Biochemist: The target is a DsrE/DsrF-like family protein from Methylacidimicrobium: MPGPPSPKQICLLLTVDRRSERFASFLQALEERRKQGDLVYLYCLDEGIREIDSFIPQAGPQLRLFGCAYAAMRRSLPRNPEVLYGGLGLLADLISGTDELLAF

The starting binder is a nanobody: QLQLQESGPGLVKPSETLSLTCTVSGGSIGSRGILWGWIRQPPGKGLEWIGHIHYSGSTDYNPSLENRVTISVDTSKNQFSLKLSSVTAADTAVYYCARRFTLGPGRDHRGQGTLVTVSS

The two are predicted to dock like this:
Amino acid sequence: MPGPPSPKQICLLLTVDRRSERFASFLQALEERRKQGDLVYLYCLDEGIREIDSFIPQAGPQLRLFGCAYAAMRRSLPRNPEVLYGGLGLLADLISGTDELLAF
Amino acid sequence: QLQLQESGPGLVKPSETLSLTCTVSGGSIGSRGILWGWIRQPPGKGLEWIGHIHYSGSTDYNPSLENRVTISVDTSKNQFSLKLSSVTAADTAVYYCARRFTLGPGRDHRGQGTLVTVSS
């Protein structure tokens, strides 16, 4: 019998904060992928950087947290050790190294 | 087997530049999906992220330090470095270099650490 499918590596891009209708869609996608056992690489940029701290309690091997350094700097947001910050080079690595990309 | 070794002066005078080098062996500094970083632990405090460098040359720094920090990479020597300018006693800490995977289930690795004391 075939075994369960291997978990996918999913890059989720979050560009909006909780005021946006797309934030609800993001939360739904995140929950669906975590329930499937997928490895989620969450990259927050633009207004999405404001929400990254709320996901720190969920961070771990199946949810890795990344943030746009420029977006955080522009908003005077603190840097958190649970989050890896970077720019285009980091984002390119995540996109090229994951199975799917979903943007919100 | 990957090894990270910090080197540099253990004593730096106030207002001078703290300069450390991390030598990487057992792996290539130019590997994709890796960030090469510096962290420190001041006496009696938690770990503080200083910054990191992607092999493409792009950097990100702790905002509290960013106007004093330069991280660079020398791929020909398989090394990366930290320069922290205008140091004060508050910069006294154990400094660690680190490799952080951005992809996959890999775990972060850091060196043994080196104590740098800022004192006149």

Where do they meet?

Structural biologist: Numbering sequentially along each chain, the binder's CDR1 meets target helix residues D93 and S96. CDR2 reaches target A69, R79, Y85, G89 and D93, while CDR3 covers a largely hydrophobic target patch including Y41, F66, L90 and L94. Every structure and binding outcome here is computed, not measured.

Biochemist: What does L103Y do in CDR3?

Structural biologist: Predicted binding is weaker. Leucine rests against target Y41, L94 and G97. Tyrosine may be too bulky there, though this design has no reliable pose.

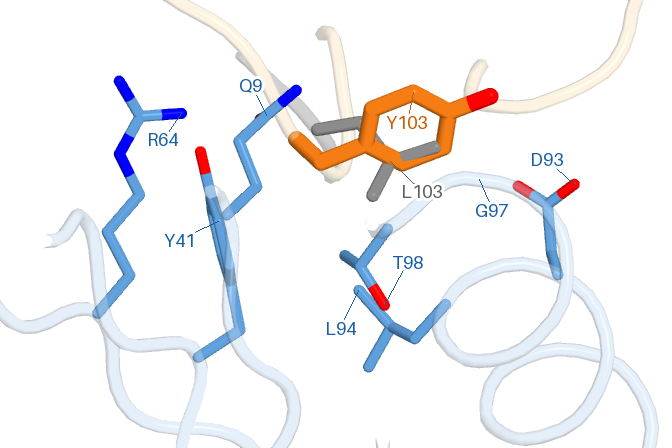
L103Y near target Y41, L94 and G97, with the old side chain gray, the new one orange and target residues blue. Only one of the repeated predictions is pictured each time, with dashes for its possible hydrogen bonds; the discussion ignores those that don't recur across predictions.

Biochemist: And S58D in CDR2?

Structural biologist: It is predicted to stabilize the complex greatly, and becomes the running best. Serine makes no lasting contact, whereas aspartate hydrogen-bonds to the backbone of target L88 and G89. Exposed amides at the start of a helix plausibly suit its negative charge.

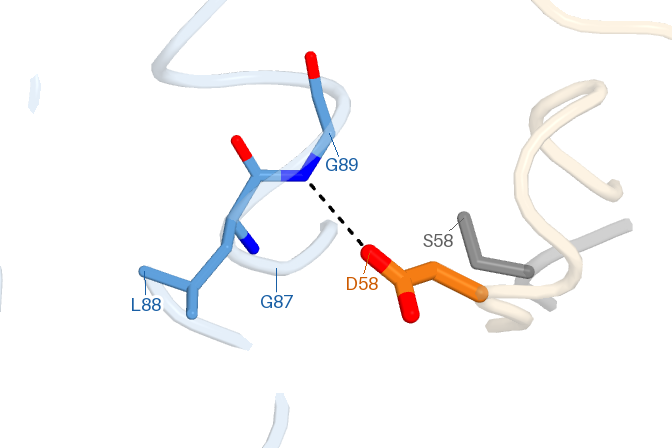
S58D beside target G87, L88 and G89.

Biochemist: What about D60K?

Structural biologist: That is computed to be highly unfavorable. Aspartate forms a salt bridge with target R79, which lysine would probably repel. The design cannot be placed with confidence.

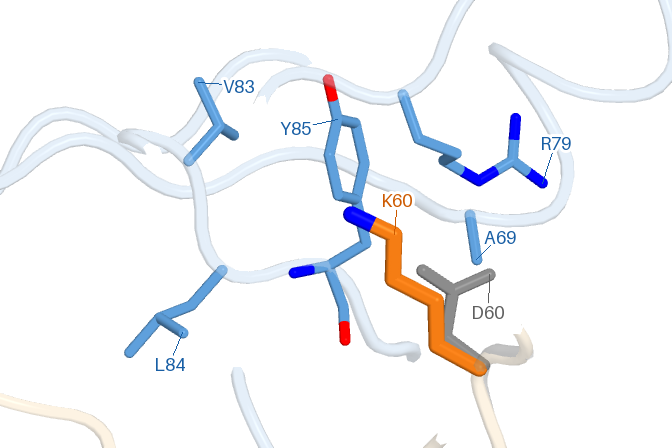
D60K laid onto the earlier design's pose, near target A69, R79 and Y85.

Biochemist: Suppose H54Y, D58S, T102I and L103V come together?

Structural biologist: Predicted binding is far weaker. I102 and V103 still cover the hydrophobic patch, but positions 54 and 58 lose their hydrogen bonds to target L88, G89 and D93. Those losses are a likely cause, though the mutations are not separated.

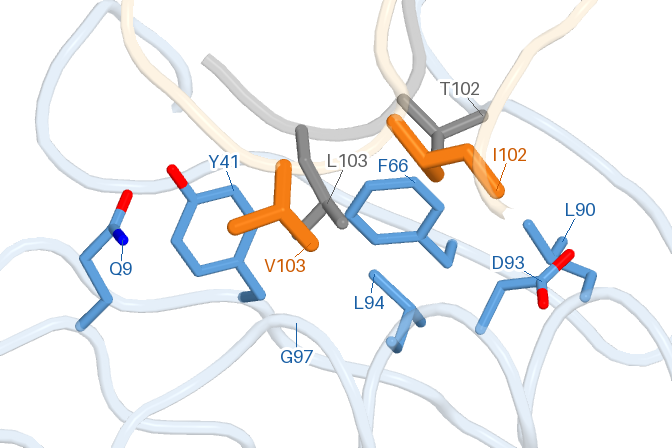
L103V and T102I with target Y41, F66, L90 and L94.

Biochemist: And G33A, I34P, L35W and L103N?

Structural biologist: They are expected to hurt badly, and no dependable pose emerges. Reshaping CDR1 could disturb G33's backbone hydrogen bond to target D93 and L35's contact with target L84, while N103 brings a polar group to a hydrophobic surface.

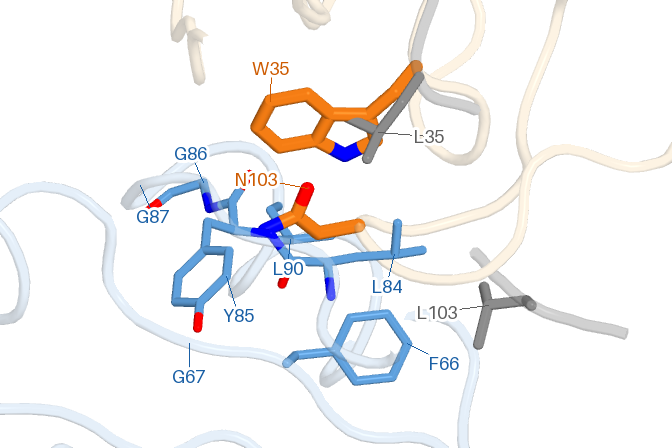
L103N and L35W laid onto the earlier design's pose, with target F66, L84 and L90.

Biochemist: How does H54Q fare alone?

Structural biologist: It is predicted to be strongly deleterious. Histidine lies against target G89 and D93 and hydrogen-bonds to both. Flexible glutamine may not reproduce the ring's geometry, but its placement is uncertain.

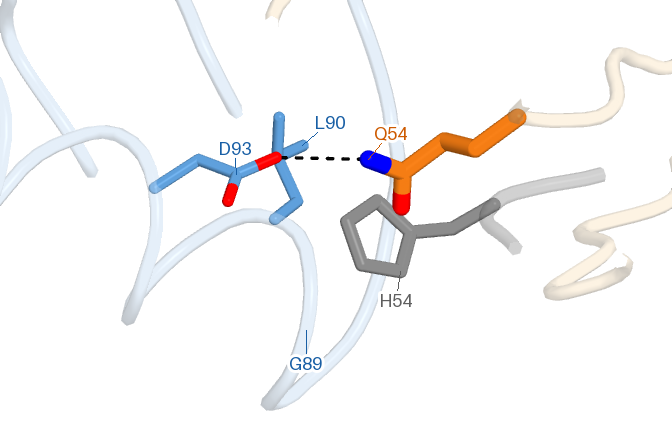
H54Q near target G89, L90 and D93.

Biochemist: What happens with T59M?

Structural biologist: Predicted binding weakens. Either residue only grazes target A69. Elsewhere, binder D58 gains hydrogen bonds while R32 and H54 lose some, so the contacts offer no clear explanation.

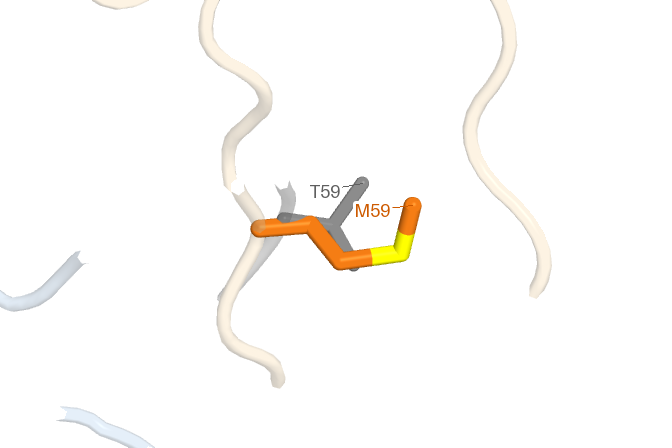
T59M, with no target residue close enough to draw.

Biochemist: And L103I?

Structural biologist: The mutation is predicted to be neutral, so leucine stays. Isoleucine meets the same target residues, Y41, L94 and G97, consistent with its similar size and hydrophobicity.

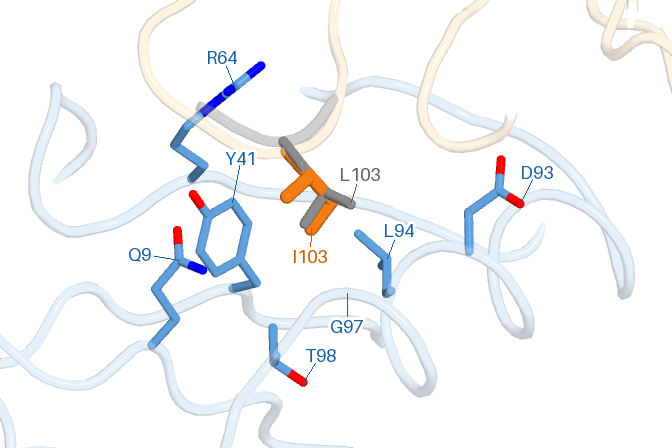
L103I among target Y41, L94 and G97.

Biochemist: What about L35F in CDR1?

Structural biologist: It is computed to be unfavorable. Phenylalanine keeps the contact with target L84 and adds L90, but binder R32 and H54 lose hydrogen bonds to target S96 and G89. The larger ring may shift neighboring loops.

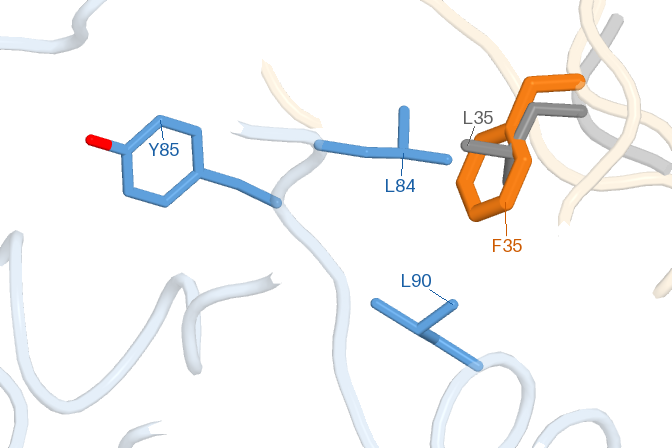
L35F beside target L84, Y85 and L90.

Biochemist: And F101D in CDR3?

Structural biologist: Predicted binding is stronger, and it joins S58D in the running best. Phenylalanine contacts target R64 through its own backbone, and aspartate has no persistent contact here. Binder R32 and L35 gain packing while H54 loses some, leaving the reason unclear.

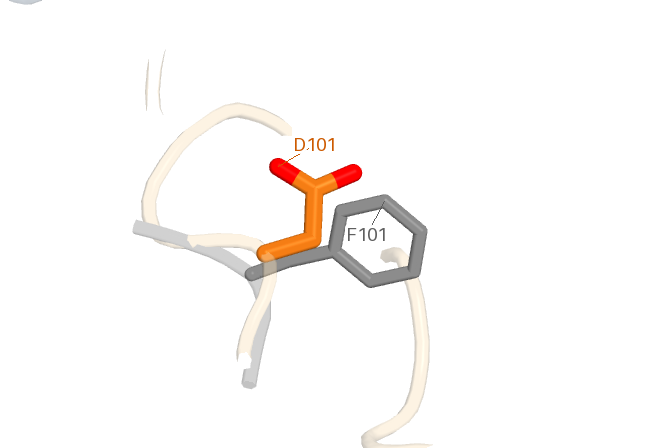
F101D, with no target residue near enough to show.

Biochemist: What do G33N, L35W, Y61D and T102Y do?

Structural biologist: They are predicted to destabilize the complex severely, with no trustworthy pose. Binder G33, L35 and T102 sit against target D93, L84 and F66 respectively, so enlarging them all may crowd the interface. Binder Y61 has no regular contact to lose.

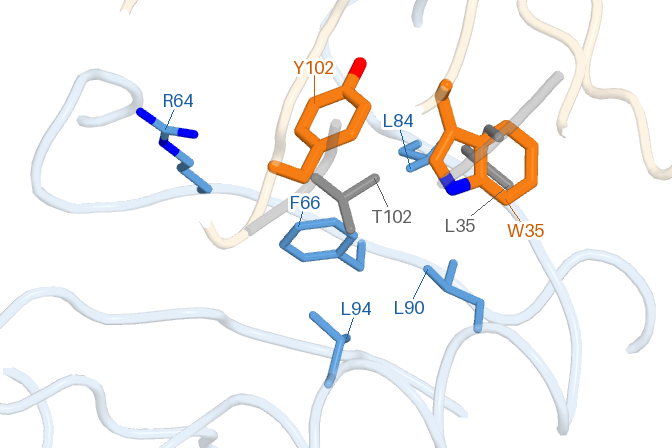
T102Y and L35W with target F66, L84 and L90.

Biochemist: How about Y55R, D58R, D60E and R100S?

Structural biologist: Predicted binding is much weaker. R55 gains a salt bridge to target D93 and E60 keeps the one to target R79, but S100 gives up contact with target L84. R58 also puts positive charge at the helix start, which may outweigh the gain.

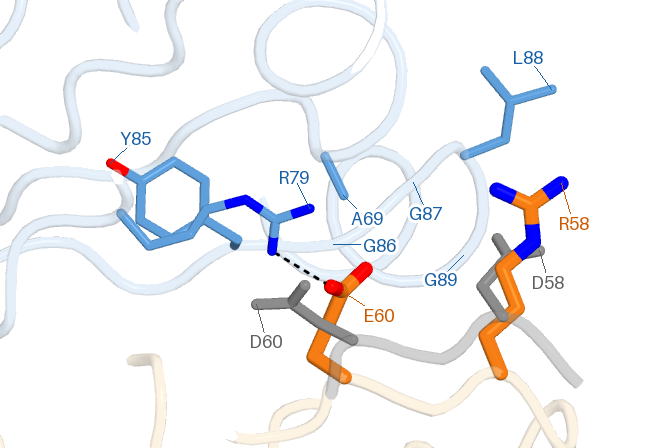
D60E and D58R near target R79, Y85 and G87.

Biochemist: And D60P?

Structural biologist: It is expected to hurt greatly. Proline loses the salt bridge to target R79 and only brushes target Y85, apparently offering too little packing in exchange.

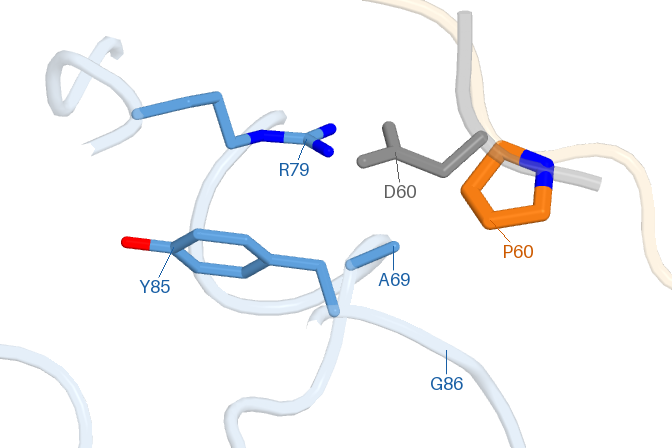
D60P beside target A69, R79 and Y85.

Biochemist: What of D58Q, D60W, T102I and G104Y?

Structural biologist: The combination is computed to be very unfavorable. Q58 hydrogen-bonds to target G87 and I102 packs more widely, but W60 loses the salt bridge while still touching target Y85. Y104 trades glycine's backbone hydrogen bonds to target Y41 and R64 for contact with target Q9. No single mutation can be blamed.

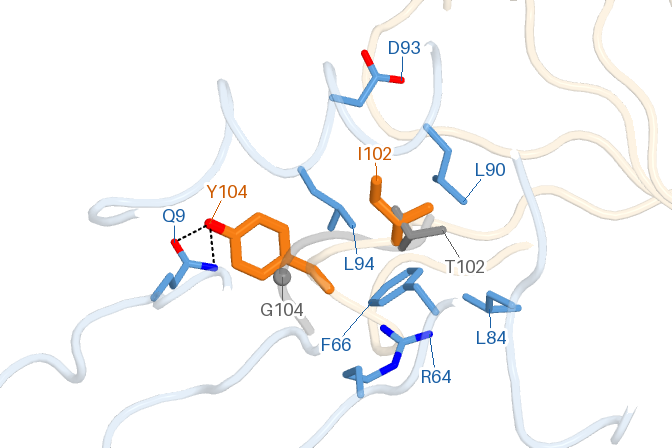
T102I and G104Y with target Q9, R64, F66 and L90.

Biochemist: And G30S, I34Y, T59P and D60W?

Structural biologist: Together they are predicted to be beneficial, and all enter the running best. W60 spreads across target A69, R79 and Y85, while binder framework residue E66 takes over the salt bridge to R79. S30, Y34 and P59 make little or no contact. Broader packing with the charge pairing preserved could explain the gain, but no mutation is isolated.

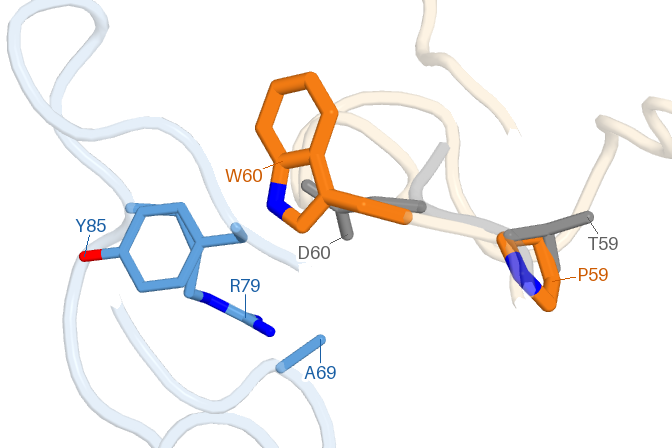
D60W and T59P near target A69, R79 and Y85.

Biochemist: What follows from G33R, Y34R, W60I and G104Y?

Structural biologist: Predicted binding is far weaker, and the pose is unresolved. Both glycines make backbone hydrogen bonds, G33 to target D93 and G104 to target Y41 and R64. Large replacements may obstruct these, and isoleucine offers less surface than tryptophan.

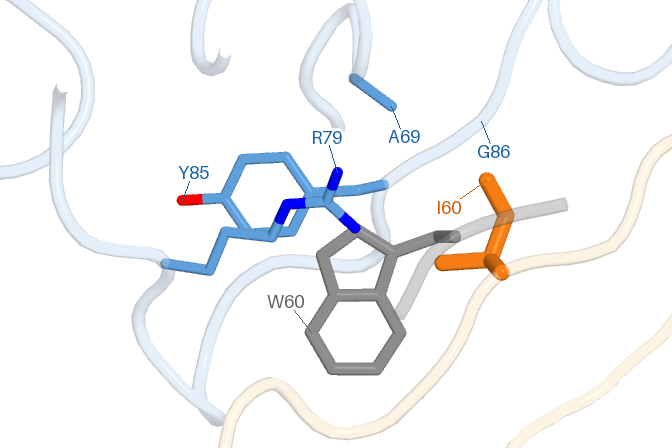
W60I beside target A69, R79 and Y85.

Biochemist: And D58S, D101W, L103I and P105G?

Structural biologist: That design is predicted to destabilize the complex markedly. W101 adds packing against target R64 and I103 keeps leucine's contacts, but binder G104 loses its hydrogen bond to R64. Removing D58 probably matters given its earlier effect, although it only skims target G87 to G89 in the running best.

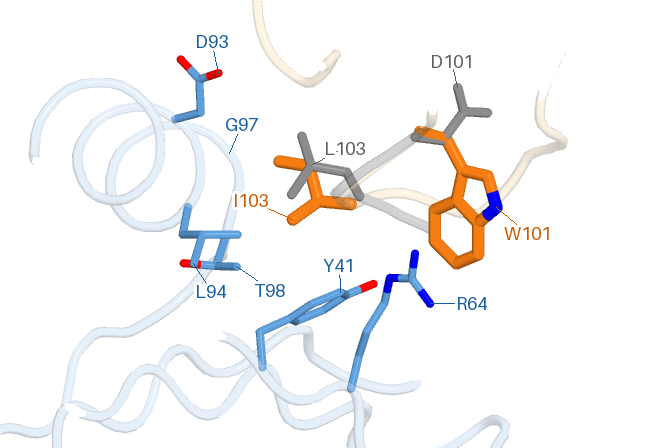
L103I and D101W with target Y41, R64 and L94.

Biochemist: What does T102R do?

Structural biologist: It is predicted to be highly deleterious. Threonine nestles against target F66 and L90, with its backbone bonded to target R64. A long, positive side chain probably suits neither that hydrophobic surface nor the nearby arginine, though no reliable pose shows this.

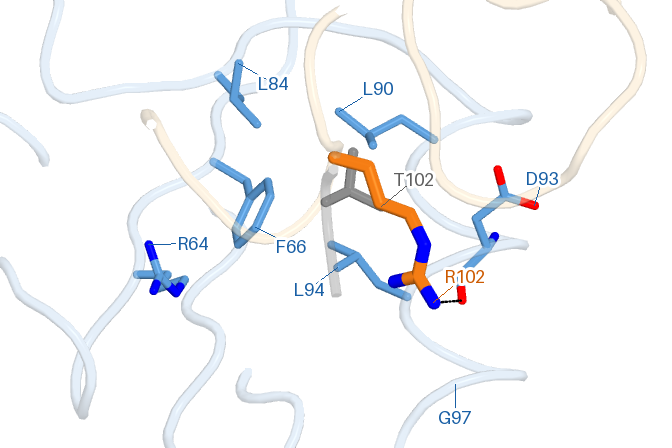
T102R among target R64, F66 and L90.

Biochemist: Which design is best overall?

Structural biologist: The one carrying G30S, I34Y, S58D, T59P, D60W and F101D, with a confidently modelled interface and far stronger predicted binding than the start: QLQLQESGPGLVKPSETLSLTCTVSGGSISSRGYLWGWIRQPPGKGLEWIGHIHYSGDPWYNPSLENRVTISVDTSKNQFSLKLSSVTAADTAVYYCARRDTLGPGRDHRGQGTLVTVSS

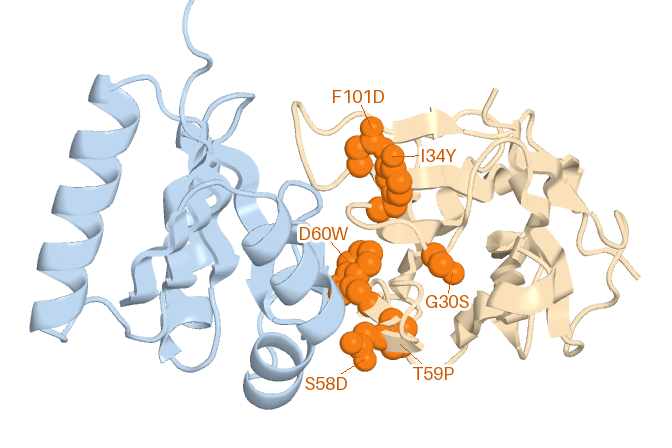
The final complex, with the target pale blue, the binder pale orange and side chains that differ from the start as orange spheres.

Biochemist: So what does this target want from a binder?

Structural biologist: In CDR2, the predictions favor aspartate at 58 by the target's helix start and histidine at 54 against target G89 and D93. They also favor an acidic partner for target R79: either binder D60, or E66 with W60 supplying packing. In CDR3, they favor compact threonine at 102 and leucine or isoleucine at 103 on the hydrophobic patch, plus aspartate over phenylalanine at 101.

They disfavor lysine or proline at 60, arginine at 102, methionine at 59, and aromatic rings at 35 or 103. Keeping glycine at 33 and 104 also looks prudent, though that evidence comes only from combined mutations.